Designing a minibinder against Micromonospora EspC

The target is EspC from Micromonospora, annotated as an excreted virulence factor of the type VII (ESX) secretion system.

Target sequence: MPDFEIQPDSVRATGESLLSGGSSFADQLAAFEQATAAYEGAWGDDTIGTYIGTAYVAVAQWALDCWYTVADEISSAGDDLNVMADAYEQTEKDIASMFDNFGRTLG

The 89-residue binder starts as: SSSKIKSMSLEEIKEAIKSVRSLADELYDFFEDAVPKYKTMSYEETIKELKKLINILERFYDAVPDAKDPRPVIELIEEMIEDLEKKIA

Structure prediction before any mutation:
Amino acid sequence: MPDFEIQPDSVRATGESLLSGGSSFADQLAAFEQATAAYEGAWGDDTIGTYIGTAYVAVAQWALDCWYTVADEISSAGDDLNVMADAYEQTEKDIASMFDNFGRTLG
Amino acid sequence: SSSKIKSMSLEEIKEAIKSVRSLADELYDFFEDAVPKYKTMSYEETIKELKKLINILERFYDAVPDAKDPRPVIELIEEMIEDLEKKIA
């Protein structure tokens, strides 16, 4: 038996883990976005308040943009793995049918 | 798509997610810490905090696959630091 073998259940488990991770990550993004919005009113209009407030918002927005991209890419990878698992399962069913047909033909 | 995520192993993706979550918690902590204290900060203390924020941003950039270029945000913060340094002088 080769050291490497495609196992559809393992591929599907990986796909589901990525979808779950992407969903959990999206929940954290929503929480972070709400916290960032809440901080808009926390700063005064003096030099320090303006600088700190502007810097935090800019950094948070940059991070959110990056995180939304990552969350989307993780979910897309999970979807791709589930499609791959479906294809392998169909191949296994086709092979099983060949063996069943082979037994009937020989029998 | 040609995204970096799709070329990574599952283990690499899980590690990247952990790193991003850890850095997000650090940024939350900065927000929570900064709100009550900024009214009593000196210009020198403010510069120190802005430099810490640049460091967090750079670590986010290193940890996030396919991250956008952070230089515009870093340059904005560096301009604030320069202005504060002039005000101290």
């Amino acid at each position: 038996m080769p050291d490497f073998e495609i196992q559809p259940d393992s591929v599907r488990a990986t796909g589901e883990s990525l979808l779950s991770g992407g969903s959990s990550f999206a929940d954290q993004l929503a929480a972070f976005e709400q916290a960032t919005a809440a901080y808009e009113g926390a700063w005064g209009d003096d030099t320090i308040g303006t600088y700190i407030g502007t810097a935090y918002v800019a950094v948070a927005q940059w991070a959110l943009d990056c995180w939304y991209t990552v969350a989307d890419e993780i979910s897309s990878a999970g979807d791709d793995l589930n499609v791959m698992a479906d294809a392998y399962e169909q191949t296994e069913k086709d092979i099983a049918s060949m063996f069943d047909n082979f037994g009937r033909t020989l029998g | 798509s040609s995204s970096k995520i799709k070329s990574m192993s599952l283990e690499e993706i899980k590690e990247a997610i952990k790193s991003v979550r850890s850095l997000a918690d650090e940024l939350y902590d900065f927000f929570e810490d900064a709100v009550p204290k900024y009214k009593t900060m000196s210009y020198e203390e403010t510069i120190k905090e802005l430099k810490k924020l640049i460091n967090i941003l750079e670590r986010f950039y290193d940890a996030v696959p396919d991250a956008k270029d952070p230089r515009p945000v870093i340059e904005l913060i560096e301009e604030m630091i320069e202005d504060l340094e002039k005000k101290i002088a």

The site is a long, mostly helical surface. Target Phe25, Phe32, Tyr39, Trp43, Tyr56, Trp62 and Trp67 make it strongly aromatic, while Asp65, Glu73 and Asp80 add negative charge. All structures and binding effects here are computed, not measured.

Each variant makes replacements in the incumbent, the best binder so far, and they carry forward only if it ranks higher.

Problem. Binder Ile5 rests on target Glu73 and Ile74, and binder Lys68 forms a salt bridge with target Asp65. Both sit in loops. Does p.Ile5Val/p.Lys68Glu reduce binding?

Solution. No, predicted binding holds. Valine keeps both contacts. Glutamate faces a like charge but touches target Cys66, and the salt bridge appears dispensable.

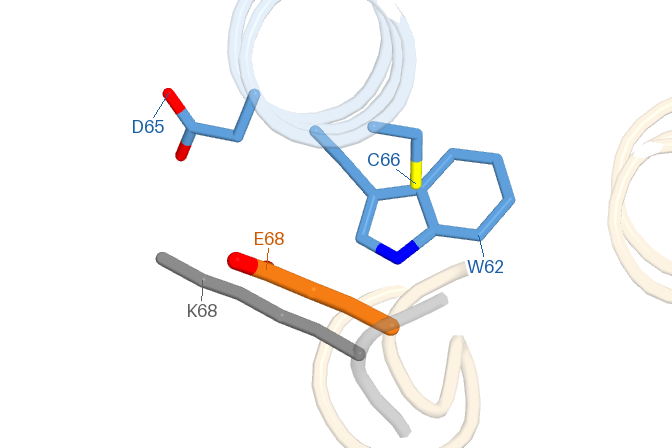
Binder p.Lys68Glu, old side chain gray and new orange, with target Trp62, Asp65 and Cys66 in blue. Dashes in these pictures mark polar contacts in a single prediction; the text counts only contacts that most of the models share.

Problem. Binder Tyr28, in helix 1, touches target Phe32 and Ala35, hydrogen bonding to the former's backbone. Where does p.Tyr28Trp stand against the incumbent?

Solution. Level, by prediction. Tryptophan loses the hydrogen bond but reaches target Tyr39, perhaps an even trade.

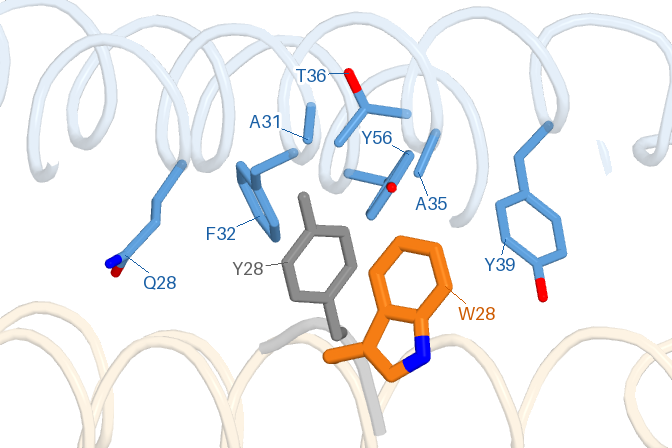
Binder p.Tyr28Trp with target Phe32, Ala35 and Tyr39.

Problem. Binder Phe60, in helix 2, lies against target Trp62, Ala63 and Trp67. Is binding lower or higher after p.Phe60Ile?

Solution. Higher in the model, so this becomes the incumbent. Isoleucine keeps both tryptophans and adds no contact. A smaller, branched side chain may fit their bulky rings better, though the contacts alone do not explain the gain.

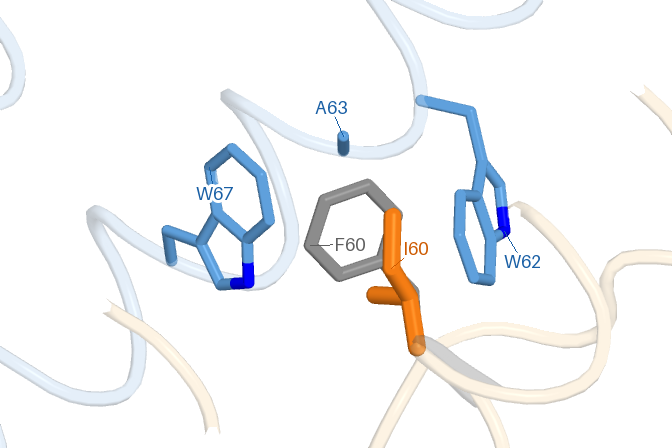
Binder p.Phe60Ile with target Trp62, Ala63 and Trp67.

Problem. In binder helix 1, Val20 meets target Phe25 and Trp67, and Phe31 meets target Tyr56. Does p.Val20Ile/p.Phe31Met enhance affinity?

Solution. Yes, predicted affinity rises, and both replacements carry forward. Isoleucine offers the same rings more nonpolar surface, while methionine adds target Thr36 and Tyr39, possibly because it bends where a ring cannot. Either change could be responsible.

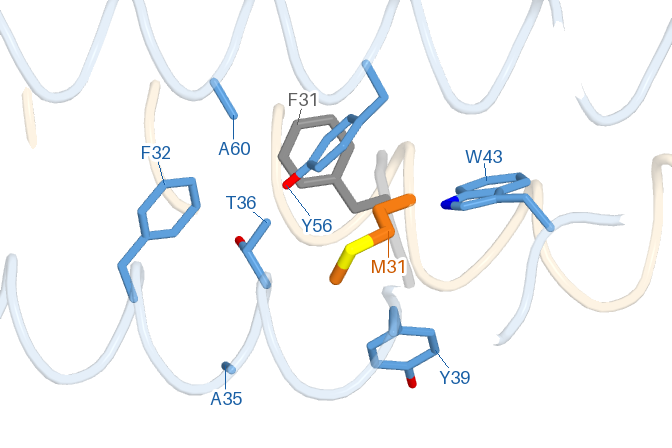
Binder p.Phe31Met with target Thr36, Tyr39 and Tyr56.

Problem. Binder Tyr43, in helix 2, touches target Ile48, and binder Ile5 still meets target Glu73 and Ile74. Does p.Ile5Val/p.Tyr43Arg reduce binding?

Solution. No, modelled binding holds. Valine retains its partners, while arginine finds no lasting one, suggesting that the tyrosine contributes little.

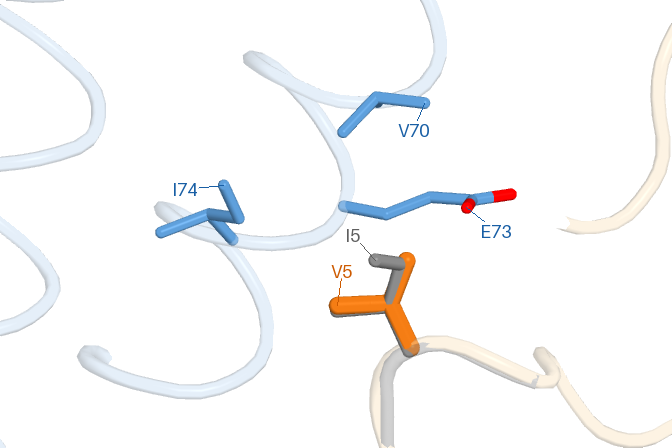
Binder p.Ile5Val with target Glu73 and Ile74.

Problem. Binder Met31 lies among target Thr36, Tyr39 and Tyr56. Binder Lys68 touches target Asp65 and Cys66 and has a backbone hydrogen bond to Trp62. Where does p.Met31Leu/p.Lys68Pro rank?

Solution. Level with the incumbent in predicted binding. Leucine adds target Trp43, and proline loses the hydrogen bond while resting on target Trp62 and Cys66. A gain and a loss may cancel, or both may be negligible.

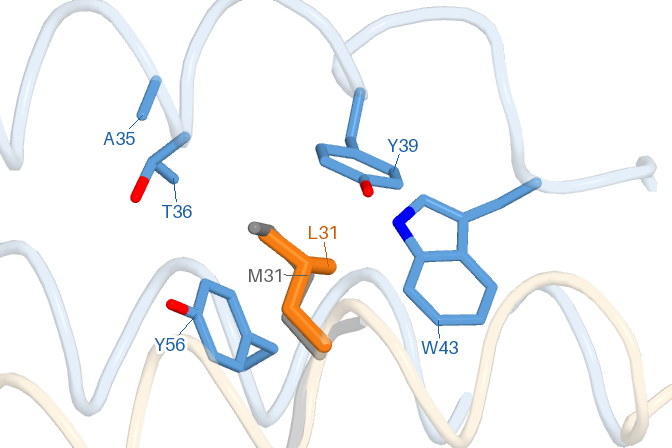
Binder p.Met31Leu with target Tyr39, Trp43 and Tyr56.

Problem. The binder's loop residue Lys6 hydrogen bonds to target Ser76, touches Ala77 and pairs with Asp80. Binder Met31 sits as before. Is binding lower or higher after p.Lys6Gly/p.Met31Leu?

Solution. Neither, as the prediction is essentially unchanged. Glycine gives up the lysine's contacts, and leucine again reaches target Trp43, which might compensate.

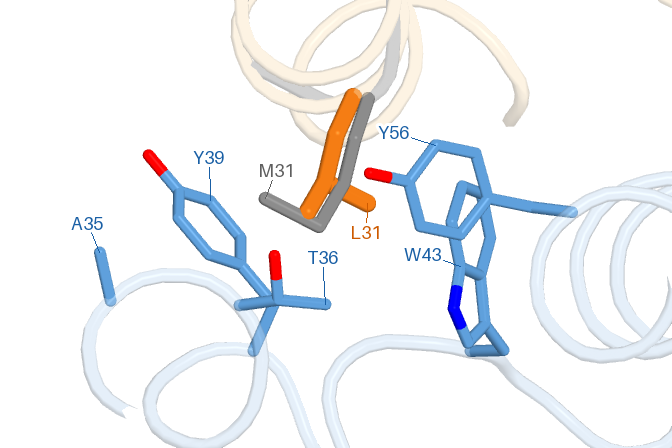
Binder p.Met31Leu with target Thr36, Tyr39, Trp43 and Tyr56.

Problem. Binder Arg21, in helix 1, hydrogen bonds to target Gln28, while binder Lys68 adjoins target Trp62, Asp65 and Cys66. Does p.Arg21Thr/p.Lys68Tyr enhance affinity?

Solution. No, computed affinity is comparable. Threonine only grazes target Gln28. Tyrosine keeps the lysine's partners and hydrogen bonds to target Thr69, so one polar contact may replace another.

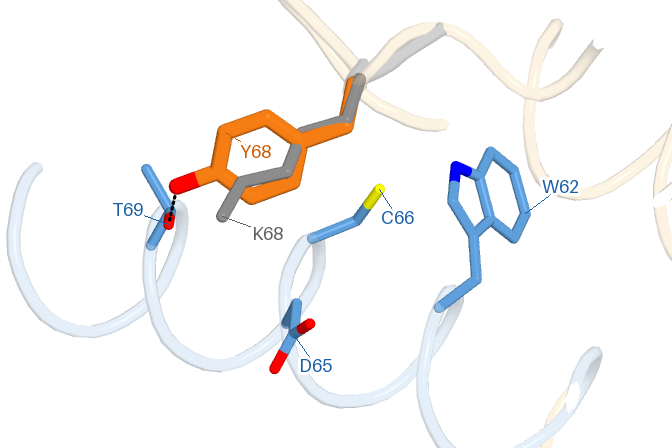
Binder p.Lys68Tyr with target Trp62, Asp65, Cys66 and Thr69.

Problem. Binder Thr46, in helix 2, leans on target Ile48 and Ile52, and binder Ile5 on target Glu73 and Ile74. Does p.Ile5Arg/p.Thr46Tyr reduce binding?

Solution. Yes, predicted binding falls. Arginine abandons the isoleucine's contacts, and neighbouring binder Lys6 loses target Ser76 and Asp80. Tyrosine hydrogen bonds to the backbone of target Ile48 and Ile52 but packs only against the latter. Lost nonpolar packing at either position could be the cause.

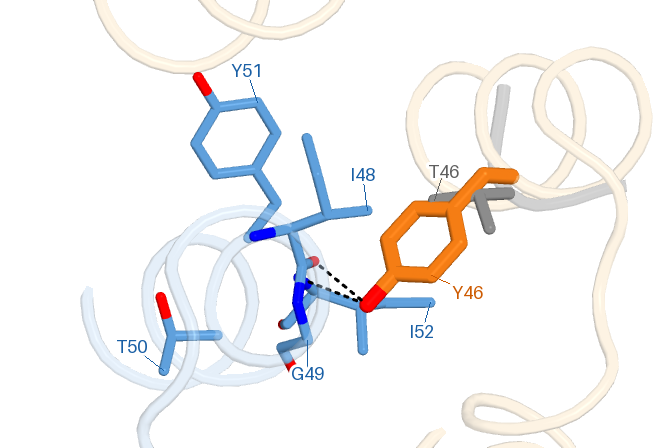
Binder p.Thr46Tyr with target Ile48 and Ile52.

Problem. Binder Leu10, in helix 1, touches target Leu18, and binder Pro70, in helix 3, touches target Trp62. Where does p.Leu10Met/p.Pro70Trp stand?

Solution. The prediction puts it level with the incumbent. Methionine adds target Thr14, while tryptophan finds no new partner. Extra bulk seems to offer little here.

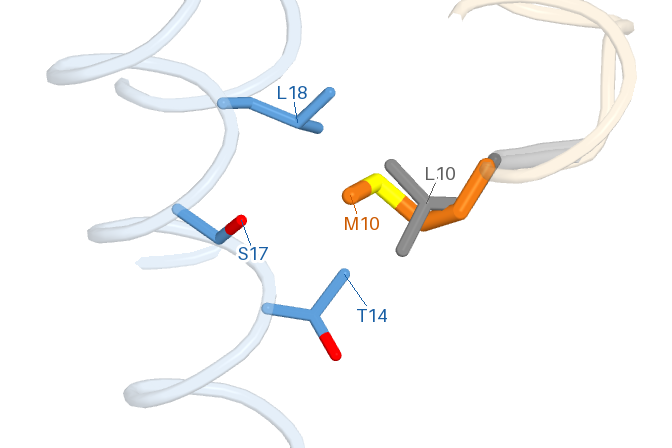
Binder p.Leu10Met with target Thr14, Ser17 and Leu18.

Problem. Binder Tyr38, in helix 1, hydrogen bonds to the target backbone at Ala42 and Gly44 and touches Trp43, Ile48 and Gly49. Binder Leu50, in helix 2, meets target Ile52. Is binding lower or higher after p.Tyr38Leu/p.Leu50Phe?

Solution. About the same in the model. Leucine cannot make those hydrogen bonds but reaches target Ile52, and phenylalanine adds target Tyr51 and Ala55. New packing plausibly offsets the polar loss.

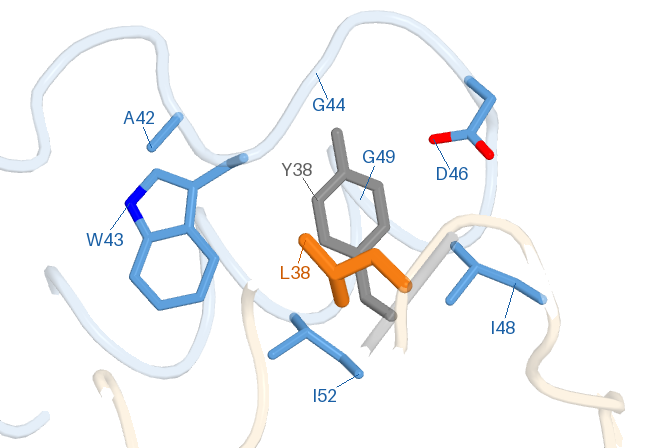
Binder p.Tyr38Leu with target Ala42, Trp43, Gly44 and Ile52.

Problem. Binder Thr46 still contacts target Ile48 and Ile52. Does p.Thr46Ala enhance affinity?

Solution. No, expected affinity is comparable. Alanine keeps only target Ile48, but binder Phe30 and Met41 now touch target Ile52, perhaps covering for the shorter side chain.

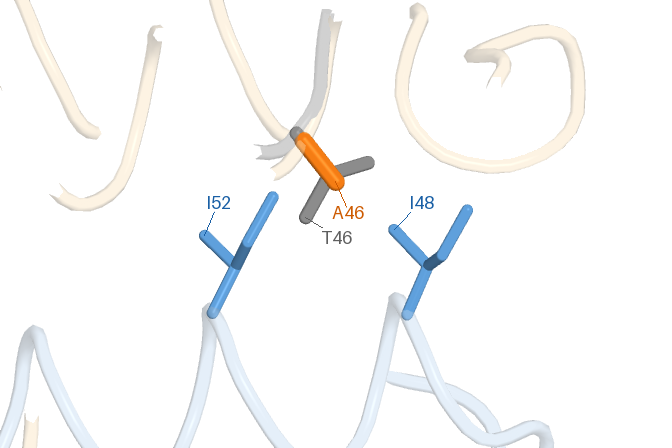
Binder p.Thr46Ala with target Ile48 and Ile52.

Problem. The binder's loop residue Val64 only brushes target Cys66, Trp67 and Val70. Binder Met31 remains against target Thr36, Tyr39 and Tyr56. Does p.Met31Leu/p.Val64Thr reduce binding?

Solution. No, it increases predicted binding and becomes the incumbent. Leucine adds target Trp43. Threonine, similar in shape to valine but bearing a hydroxyl, settles against target Cys66 and Trp67 and hydrogen bonds to the latter. The earlier ties with binder Leu31 hint that threonine matters, but neither replacement is tested alone.

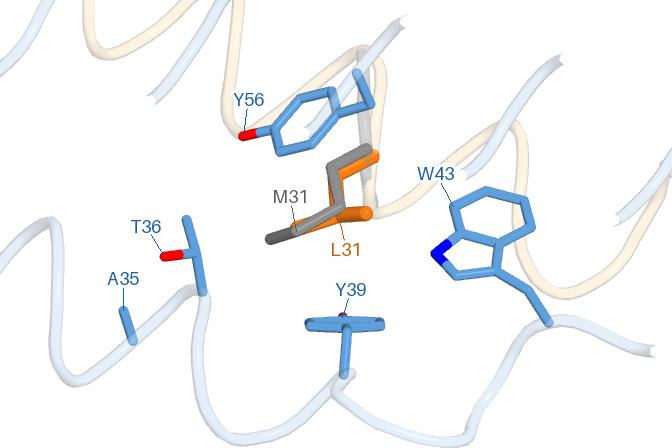
Binder p.Met31Leu with target Thr36, Tyr39, Trp43 and Tyr56.

Problem. Binder Ile20 sits against target Phe25 and Trp67. Where does p.Ile20Phe stand relative to the new incumbent?

Solution. Level, as modelled. Phenylalanine meets the same rings, while binder Arg21 loses target Gln28. The position apparently has room for a larger hydrophobic group without rewarding it.

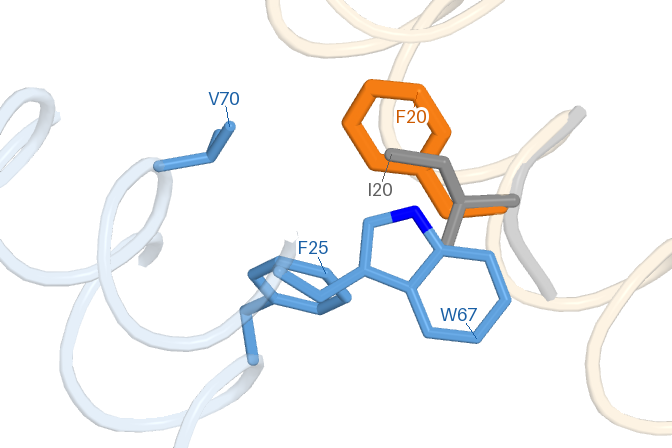
Binder p.Ile20Phe with target Phe25 and Trp67.

Problem. Binder Pro70 rests on target Trp62. Is binding lower or higher after p.Pro70Val?

Solution. Neither, by prediction. Valine touches the same ring, as tryptophan does, so this contact probably does not depend on proline's shape.

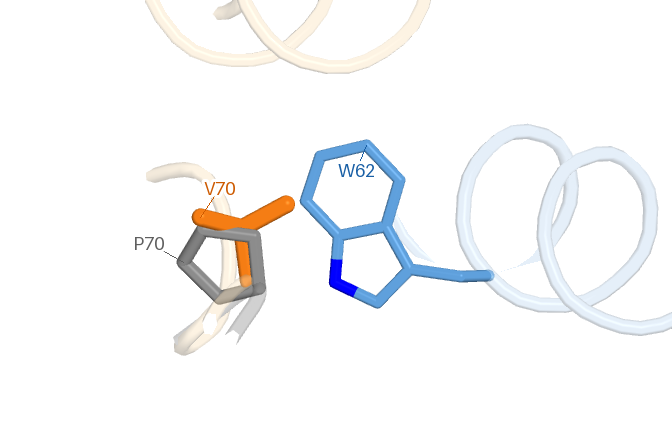
Binder p.Pro70Val with target Trp62.

Problem. Binder Ile20 still faces target Phe25 and Trp67. Does p.Ile20Arg enhance affinity?

Solution. No, predicted affinity is diminished. Arginine touches both rings, but binder Thr64 loses its packing and hydrogen bond with target Trp67. Since bulky phenylalanine is tolerated, charge in a nonpolar patch is a likelier cause than size.

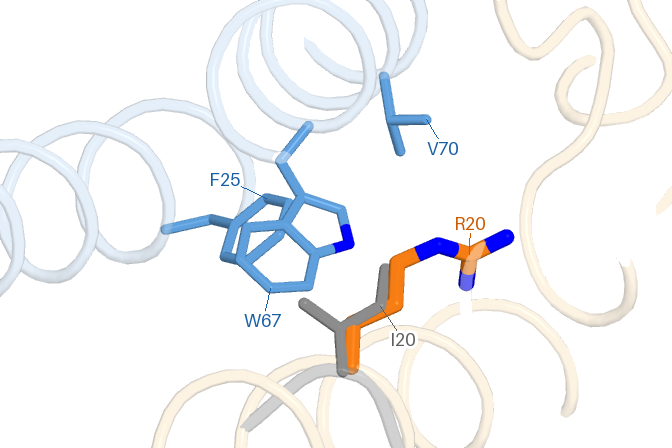
Binder p.Ile20Arg with target Phe25 and Trp67.

The best design overall is p.Val20Ile/p.Phe31Leu/p.Phe60Ile/p.Val64Thr. It is predicted to bind far better than the start, with a confidently modelled interface.

Final sequence: SSSKIKSMSLEEIKEAIKSIRSLADELYDFLEDAVPKYKTMSYEETIKELKKLINILERIYDATPDAKDPRPVIELIEEMIEDLEKKIA

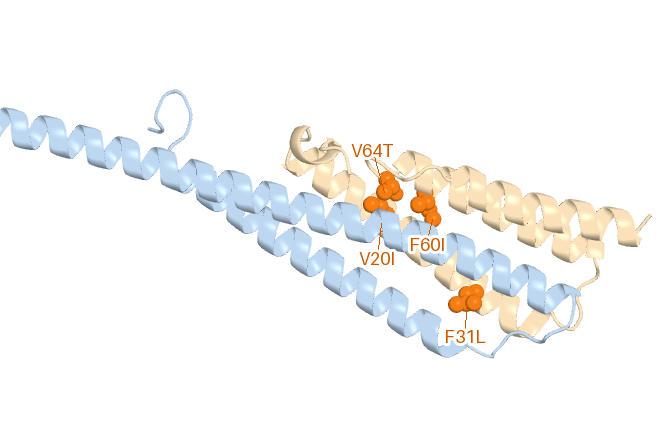
The final complex, target pale blue and binder pale orange, with side chains that differ from the start as orange spheres.

The predictions favor a binder that covers this target's aromatic rings with medium-sized aliphatic side chains: Ile20 against target Phe25 and Trp67, Leu31 among target Tyr39, Trp43 and Tyr56, and Ile60 against target Trp62 and Trp67. They also favor small, polar Thr64 as a hydrogen-bond partner for target Trp67. Of these binder residues, only Ile60 shows its benefit in isolation. Binder Leu27, Val35, Leu53, Leu57, Val73 and Met80 extend the nonpolar face, though no variant tests them.

Binder positions 28, 68 and 70 accept other side chains without predicted gain. The predictions argue against arginine at binder position 20, phenylalanine at 60, and the combination of arginine at 5 with tyrosine at 46.